The target is the bacterial arginine biosynthesis bifunctional protein ArgJ, possibly just one domain of it: MKDGEGATKLITIEVKDADDEKEAEKAAFTVANSKLVKTAIYGNDSNWGRIMAALGYSGIKFNEENVSIHLGNIKVVNKGTGTGKDAEANNYLKNNIEVSILINLNKGSASAKVLTCDLTEEYIRVNAEYRT

The starting binder is a nanobody of 120 residues: QVQLQESGGGLVQAGGSLRLSCAASGSNLIRILDGWYRQAPGKQRELLASITNRGSTNYADSVKDRFTISRDNAKNTVYLQINSLKPEDTAVYYCNSDFVDDDGDADEYWGQGTQVTVSS

A model of the two together, with the target as the first chain:
């Protein structure tokens, strides 16, 4: 089952192609801090709609029609639309303790990466990285 | 507080259609994501469709050609049109909505469920 101290998944959230690093960080932190996204991931539920909703709630300026989202190597959102690969993504979540969420905003060239785990809203901050 | 009321379920012949509705009541919260789930006896609840407040939709592969999710913001209601129904679609259908309050806190709410029974 789980270890004795709560959730057993490590979640890496990377936001790419943002206008600047602060925007990428804001988006990444909002997704990482979303209890509803964590609930979906912990429950092995791809529910990328929650990821998209968190981006919309983050306050960053973006166009949903430009967004792509990967869970691991599985593209679940292409140009703001679901790809129909939720079953594959659910299996990815089920079979992996370490999971990755890659969000491409397609606005610029900045990126940020945040690590988080469990449902308690605690997380481990990784220094933001510029991608050139 | 926020309450979600499903309606539109019932008994229908195979090949038929139903339109499920999920009306929200309660004040001061902003509805940011809506989803329809179903659960058959002894099975896990599965996500069928979702829609963001900006209109992005997602569908499970098993239903994407037959089901359509939509919103009517004026009525604070989300719909699931379920067409070409098969006996295996028999389940309790639930709406689930994520709301954000004035303080920026988001939480999810569930309806009570509405039974859909498809007879051959």
């Amino acid at each position: 089952m789980k270890d004795g101290e709560g959730a057993t998944k490590l979640i890496t959230i990377e936001v790419k192609d943002a206008d600047d690093e602060k925007e990428a960080e804001k988006a990444a932190f909002t997704v990482a801090n979303s209890k509803l996204v964590k609930t979906a991931i912990y429950g092995n539920d791809s529910n990328w709609g929650r990821i998209m909703a968190a981006l919309g709630y983050s306050g960053i300026k973006f166009n949903e029609e430009n967004v792509s989202i990967h869970l691991g190597n599985i593209k679940v959102v292409n140009k703001g639309t679901g790809t129909g690969k939720d079953a594959e993504a659910n299996n990815y979540l089920k079979n992996n303790i370490e999971v990755s969420i890659l969000i491409n905003l397609n606005k610029g060239s900045a990126s940020a990466k945040v690590l988080t785990c469990d449902l308690t809203e605690e997380y481990i901050r990784v220094n933001a990285e510029y991608r050139t | 507080q926020v309450q979600l009321q499903e309606s539109g379920g019932g008994l229908v012949q195979a090949g038929g259609s139903l339109r499920l509705s999920c009306a929200a009541s309660g004040s001061n919260l902003i509805r940011i994501l809506d989803g329809w789930y179903r659960q058959a006896p002894g099975k896990q609840r599965e996500l069928l469709a979702s829609i963001t407040n900006r209109g992005s939709t997602n569908y499970a592969d098993s239903v994407k050609d037959r089901f359509t999710i939509s919103r009517d913001n004026a009525k604070n209601t989300v719909y699931l049109q379920i067409n070409s129904l098969k006996p295996e679609d028999t389940a309790v259908y639930y709406c689930n909505s994520d709301f954000v309050d004035d303080d920026g806190d988001a939480d999810e709410y569930w309806g009570q469920g509405t039974q859909v029974t498809v007879s051959s």

The site is largely helical. Target residues Leu36, Trp48, Met52, Ala53 and Tyr57 offer nonpolar surface, with charged Arg50 and Glu64 among them, and all three of the nanobody's CDR loops make contact. Numbering runs sequentially along each chain and follows no antibody scheme. All structures and binding effects here come from prediction, and none from a laboratory experiment. Each variant is built on and compared with the baseline, the best design so far.

Q: Binder Ala106, in CDR3, rests against target Leu36. What does adding a hydroxyl with A106S do?

A: The predicted effect is strongly negative, and the model cannot place the binder reliably. A polar group beside leucine may be costly in this setting, but without a trustworthy structure the cause stays open.

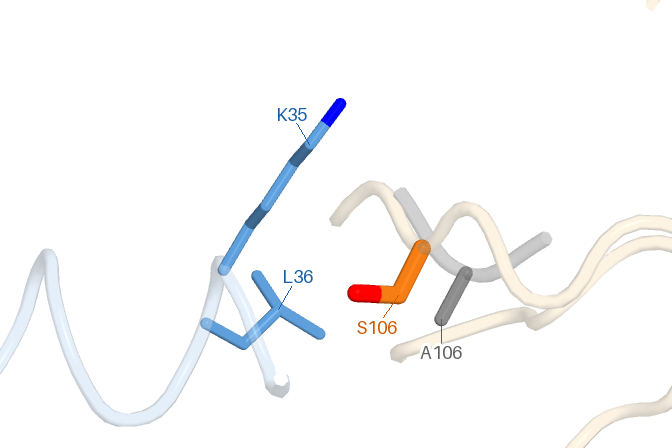
A106S is shown near target Lys35 and Leu36, with the old side chain gray, the new one orange and target residues blue. The close-ups each come from a single predicted structure, whose polar contacts are dashed; the text counts only contacts that most of the models share.

Q: Binder Ser56, in CDR2, hydrogen-bonds to target Glu64. How does S56R fare?

A: It is heavily disfavored by the calculation, which finds no dependable binding arrangement. Arginine could in principle pair with the glutamate, but it may be too long for this space.

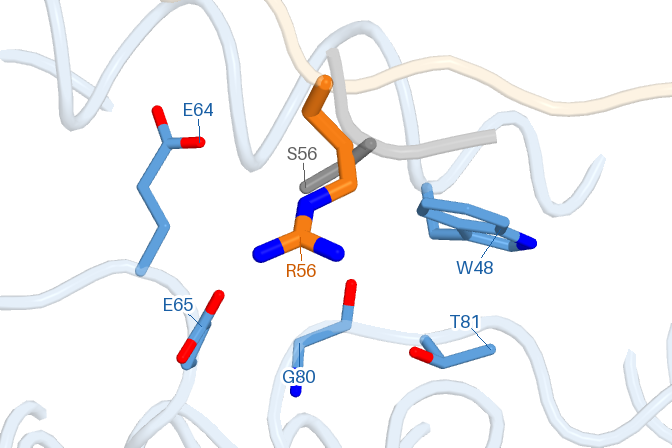
S56R is shown with target Trp48, Glu64, Glu65, Gly80 and Thr81.

Q: What if the same serine gives up its hydrogen bond to target Glu64 through S56V?

A: The modelled interface improves, and this becomes the baseline. Val56 sits against target Trp48, Met52 and Glu64. Binder Arg54 gains a salt bridge to Glu64 and binder Thr52 reaches target Ala53, although binder Asn58 loses its hydrogen bond to target Asp86. A compact nonpolar group probably suits the neighboring tryptophan and methionine better than a hydroxyl does.

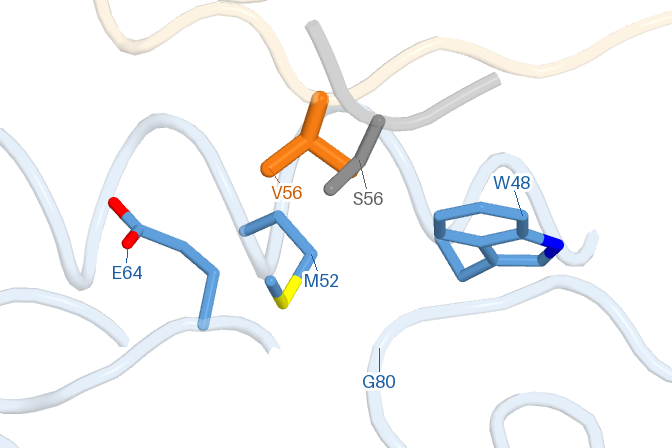
S56V is shown with target Trp48, Met52, Glu64 and Gly80.

Q: In CDR2, binder Arg54 touches target Phe62, hydrogen-bonds to its backbone and pairs with Glu64, while binder Asn58 lies against target Trp48. What follows from R54T together with N58W?

A: Predicted binding is much weaker, and the binder's position becomes uncertain. Threonine may be too short to replace the arginine's contacts, or tryptophan too bulky at 58. This variant cannot separate the two.

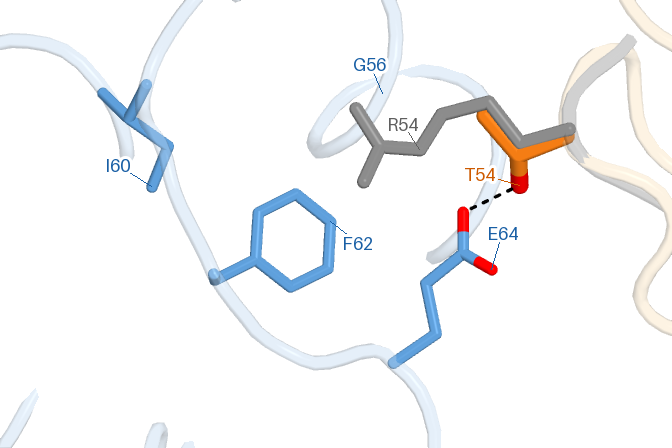
R54T is shown with target Gly56, Ile60, Phe62 and Glu64.

Q: Binder Asp101, in CDR3, only grazes target Tyr57. Does removing its charge with D101N matter?

A: The mutation is predicted to diminish binding. Asn101 makes no consistent target contact, and three interactions disappear elsewhere: binder Ile32 with target Ala53, binder Thr52 with target Met52, and binder Arg54's hydrogen bond to the target Phe62 backbone. The aspartate may help shape the loop, since its own contact explains little.

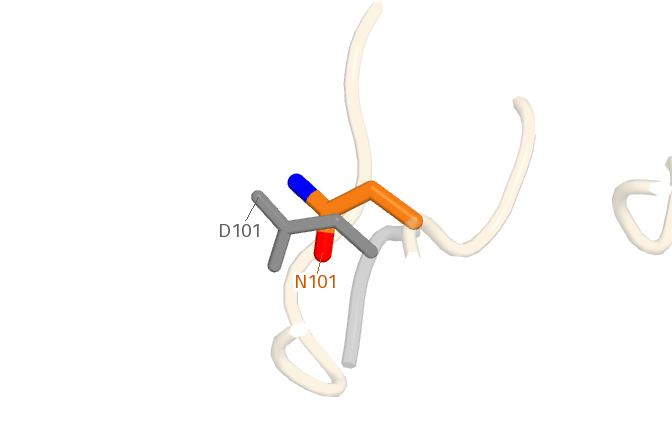
D101N is shown with no target residue close enough to draw.

Q: Binder Ile32, in CDR1, leans on target Ala53. What happens when I32V trims it by one carbon?

A: Predicted binding is stronger, and the mutation is carried forward. Val32 contacts target Tyr57 in place of Ala53. The shorter branched side chain may settle more comfortably against this helix while keeping the contact nonpolar.

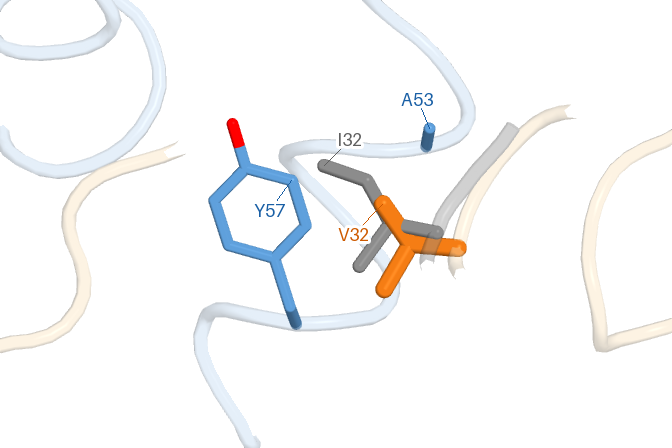
I32V is shown with target Ala53 and Tyr57.

Q: Binder Glu108, in CDR3, touches target Leu36 and forms a salt bridge with Arg50. How does E108Q compare?

A: The modelled interface deteriorates. Gln108 still touches Leu36 and hydrogen-bonds to Arg50, but the charge pairing is gone. Because the two side chains are so similar in shape, the negative charge is probably what counts.

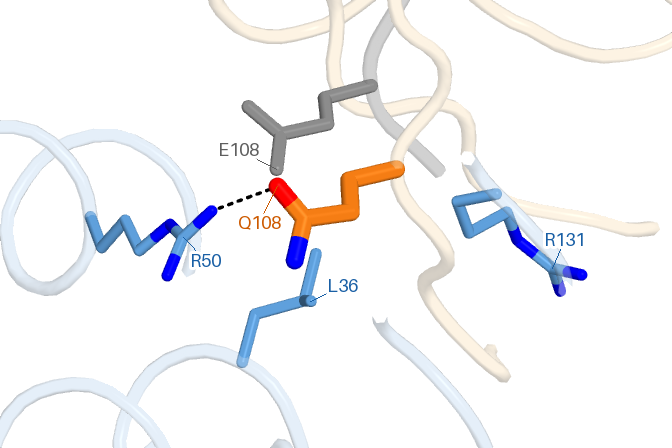
E108Q is shown with target Leu36, Arg50 and Arg131.

Q: Binder Arg54 still has its salt bridge to target Glu64 and its contact and backbone hydrogen bond with Phe62. What does R54F do?

A: It is favored by the calculation and joins the baseline. Phe54 gives up both polar interactions but lies against target Met52, Gly56, Phe62 and Glu64. Glycine leaves an opening on a helix surface, and a flat ring covering it may be worth more than an exposed salt bridge.

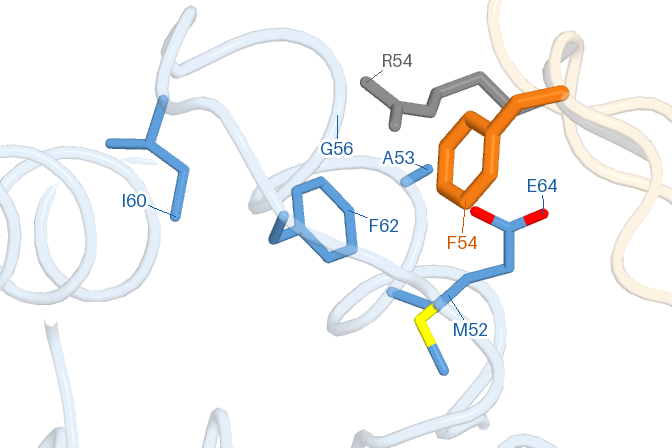
R54F is shown with target Met52, Ala53, Gly56, Ile60, Phe62 and Glu64.

Q: Binder Ala106 touches target Leu36 with just a methyl group. What comes of putting a ring there with A106Y?

A: The predicted effect is sharply negative, with no credible placement of the binder. Tyrosine probably needs more room than this position offers.

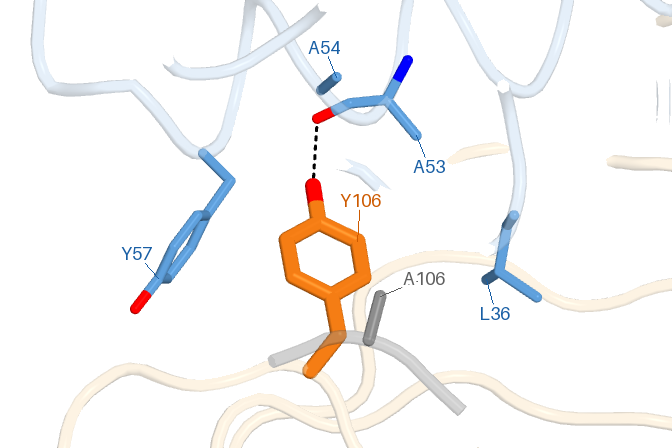
A106Y is shown with target Leu36, Ala53, Ala54 and Tyr57.

Q: Binder Asp107, in CDR3, forms a salt bridge with target Lys35. What is the effect of D107V?

A: Predicted binding is essentially unchanged, so the baseline keeps the aspartate. Val107 only brushes target Leu36. The lysine pairing seems to add little, perhaps because water competes for it.

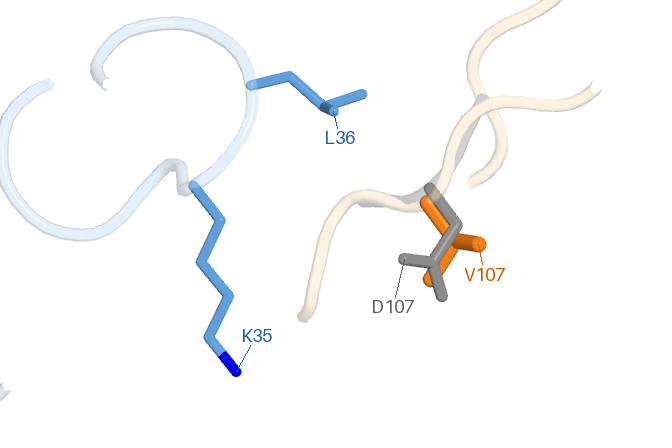
D107V is shown with target Lys35 and Leu36.

Q: Binder Phe54 spans target Met52, Gly56, Phe62 and Glu64. How does another hydrophobic residue do in F54L?

A: The modelled interface deteriorates severely. Leu54 retains only the Phe62 contact, and binder Thr52 loses touch with target Met52. Since arginine also did better here than leucine does, reach and a flat end group probably matter more than hydrophobicity alone.

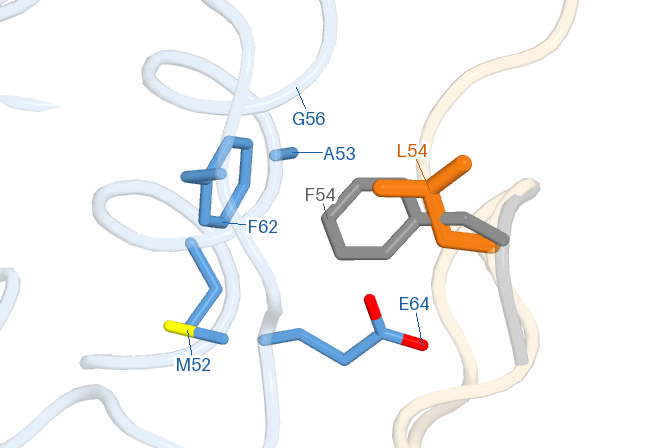
F54L is shown with target Met52, Ala53, Gly56, Phe62 and Glu64.

Q: Binder Leu33, in CDR1, nestles against target Gly49, Arg50 and Ala53. What does L33Q bring?

A: It is predicted to diminish binding greatly, and the model no longer settles on a convincing complex. Glycine and alanine side chains offer no hydrogen-bond partners, so an amide here would probably shed water with little in return.

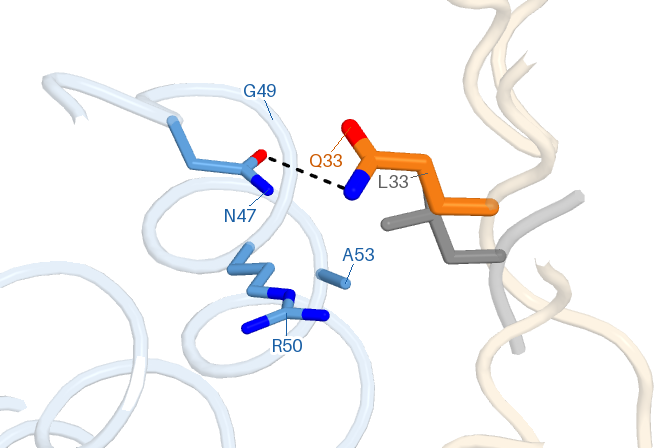
L33Q is shown with target Asn47, Gly49, Arg50 and Ala53.

Q: In CDR3, binder Asp98 touches target Leu36 and forms a salt bridge with Arg50, while binder Ala106 also touches Leu36. What happens with D98G and A106S together?

A: The pair is predicted to boost binding, and both mutations enter the baseline. Gly98 hardly reaches Leu36. Ser106 keeps its Leu36 contact and hydrogen-bonds to target Tyr57 and the Lys35 backbone. Binder Tyr37, in the framework, gains a hydrogen bond to target Arg50, and binder Asn58 gains one to target Trp48.

Removing the aspartate may let the loop sit differently, though this variant alone cannot assign credit. A106S by itself fared badly in the starting design, so its effect appears to depend on its surroundings.

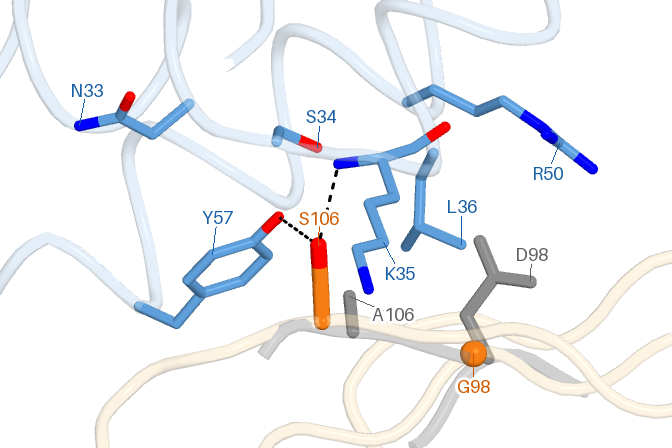
A106S and D98G are shown with target Asn33, Ser34, Lys35, Leu36, Arg50 and Tyr57.

Q: Binder Ser106 now touches target Leu36 and hydrogen-bonds to Tyr57 and the Lys35 backbone. What does reversing it with S106A reveal?

A: The predicted effect is about neutral, and serine stays. Ala106 contacts Leu36 and Tyr57, while binder Asp105 moves against Lys35 and takes over the backbone hydrogen bond. The hydroxyl thus looks dispensable, which points to D98G as the main source of the preceding gain.

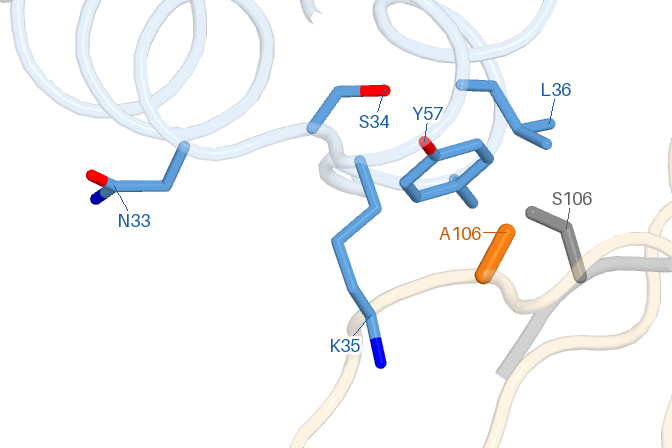
S106A is shown with target Asn33, Ser34, Lys35, Leu36 and Tyr57.

Q: Binder Val56 touches target Trp48, Met52 and Glu64. What does restoring serine with V56S do in this baseline?

A: Predicted binding is weaker. Ser56 only skims Met52 and Glu64, and binder Asn58 loses its hydrogen bond to target Trp48. Valine has now outperformed serine in two backgrounds, which supports the idea that this spot needs compact nonpolar bulk.

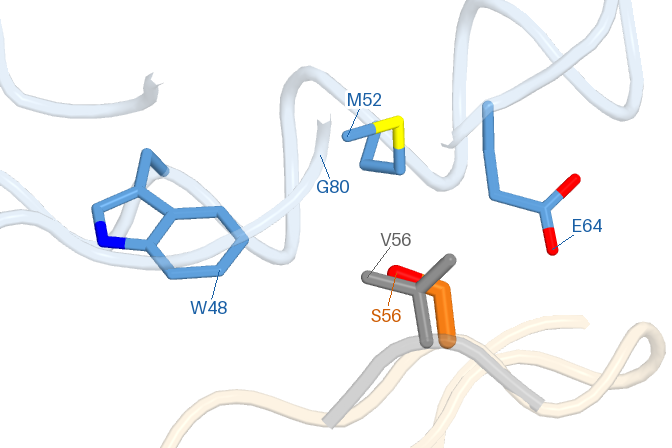
V56S is shown with target Trp48, Met52, Glu64 and Gly80.

Q: Binder Gly98 makes only faint contact with target Leu36. What results from giving it a side chain with G98L?

A: The variant is strongly disfavored by the calculation, and its docking is unreliable. Glycine appears preferable to both aspartate and leucine, which suggests that the position is cramped or needs glycine's backbone freedom.

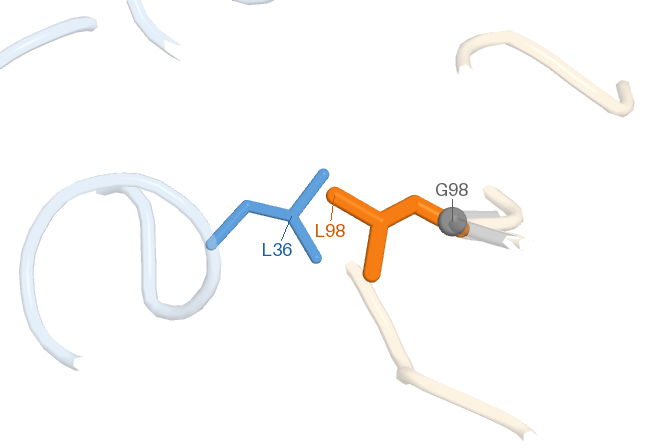
G98L is shown near target Leu36, with the variant laid onto the earlier design's pose.

The best design overall carries I32V, R54F, S56V, D98G and A106S. Its predicted binding is much stronger than that of the start, and its interface is modelled with confidence: QVQLQESGGGLVQAGGSLRLSCAASGSNLIRVLDGWYRQAPGKQRELLASITNFGVTNYADSVKDRFTISRDNAKNTVYLQINSLKPEDTAVYYCNSGFVDDDGDSDEYWGQGTQVTVSS

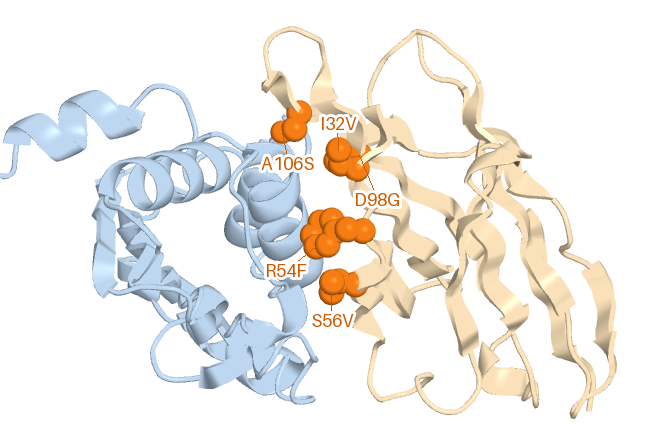
The whole final complex is shown with the target pale blue, the binder pale orange and the side chains that differ from the start as orange spheres.

Against this target, the predictions favor closely fitted nonpolar side chains along the helix running from Trp48 to Tyr57. On the binder, that means Leu33 over target Gly49, Arg50 and Ala53, Val32 against target Tyr57, Val56 beside target Trp48 and Met52, and the Phe54 ring across target Met52, Gly56 and Phe62.

Among polar contacts, they favor a negative charge at binder position 108 facing target Arg50. Binder Tyr37 and Asn96 also hydrogen-bond to that arginine, though neither was varied. Other salt bridges, from binder positions 54, 98 and 107, prove replaceable in the model. In CDR3, the calculation prefers glycine at 98, aspartate over asparagine at 101 and, alongside Gly98, either alanine or serine at 106. It argues against bulky residues at binder positions 98 and 106, arginine or serine at 56, glutamine at 33 and leucine at 54.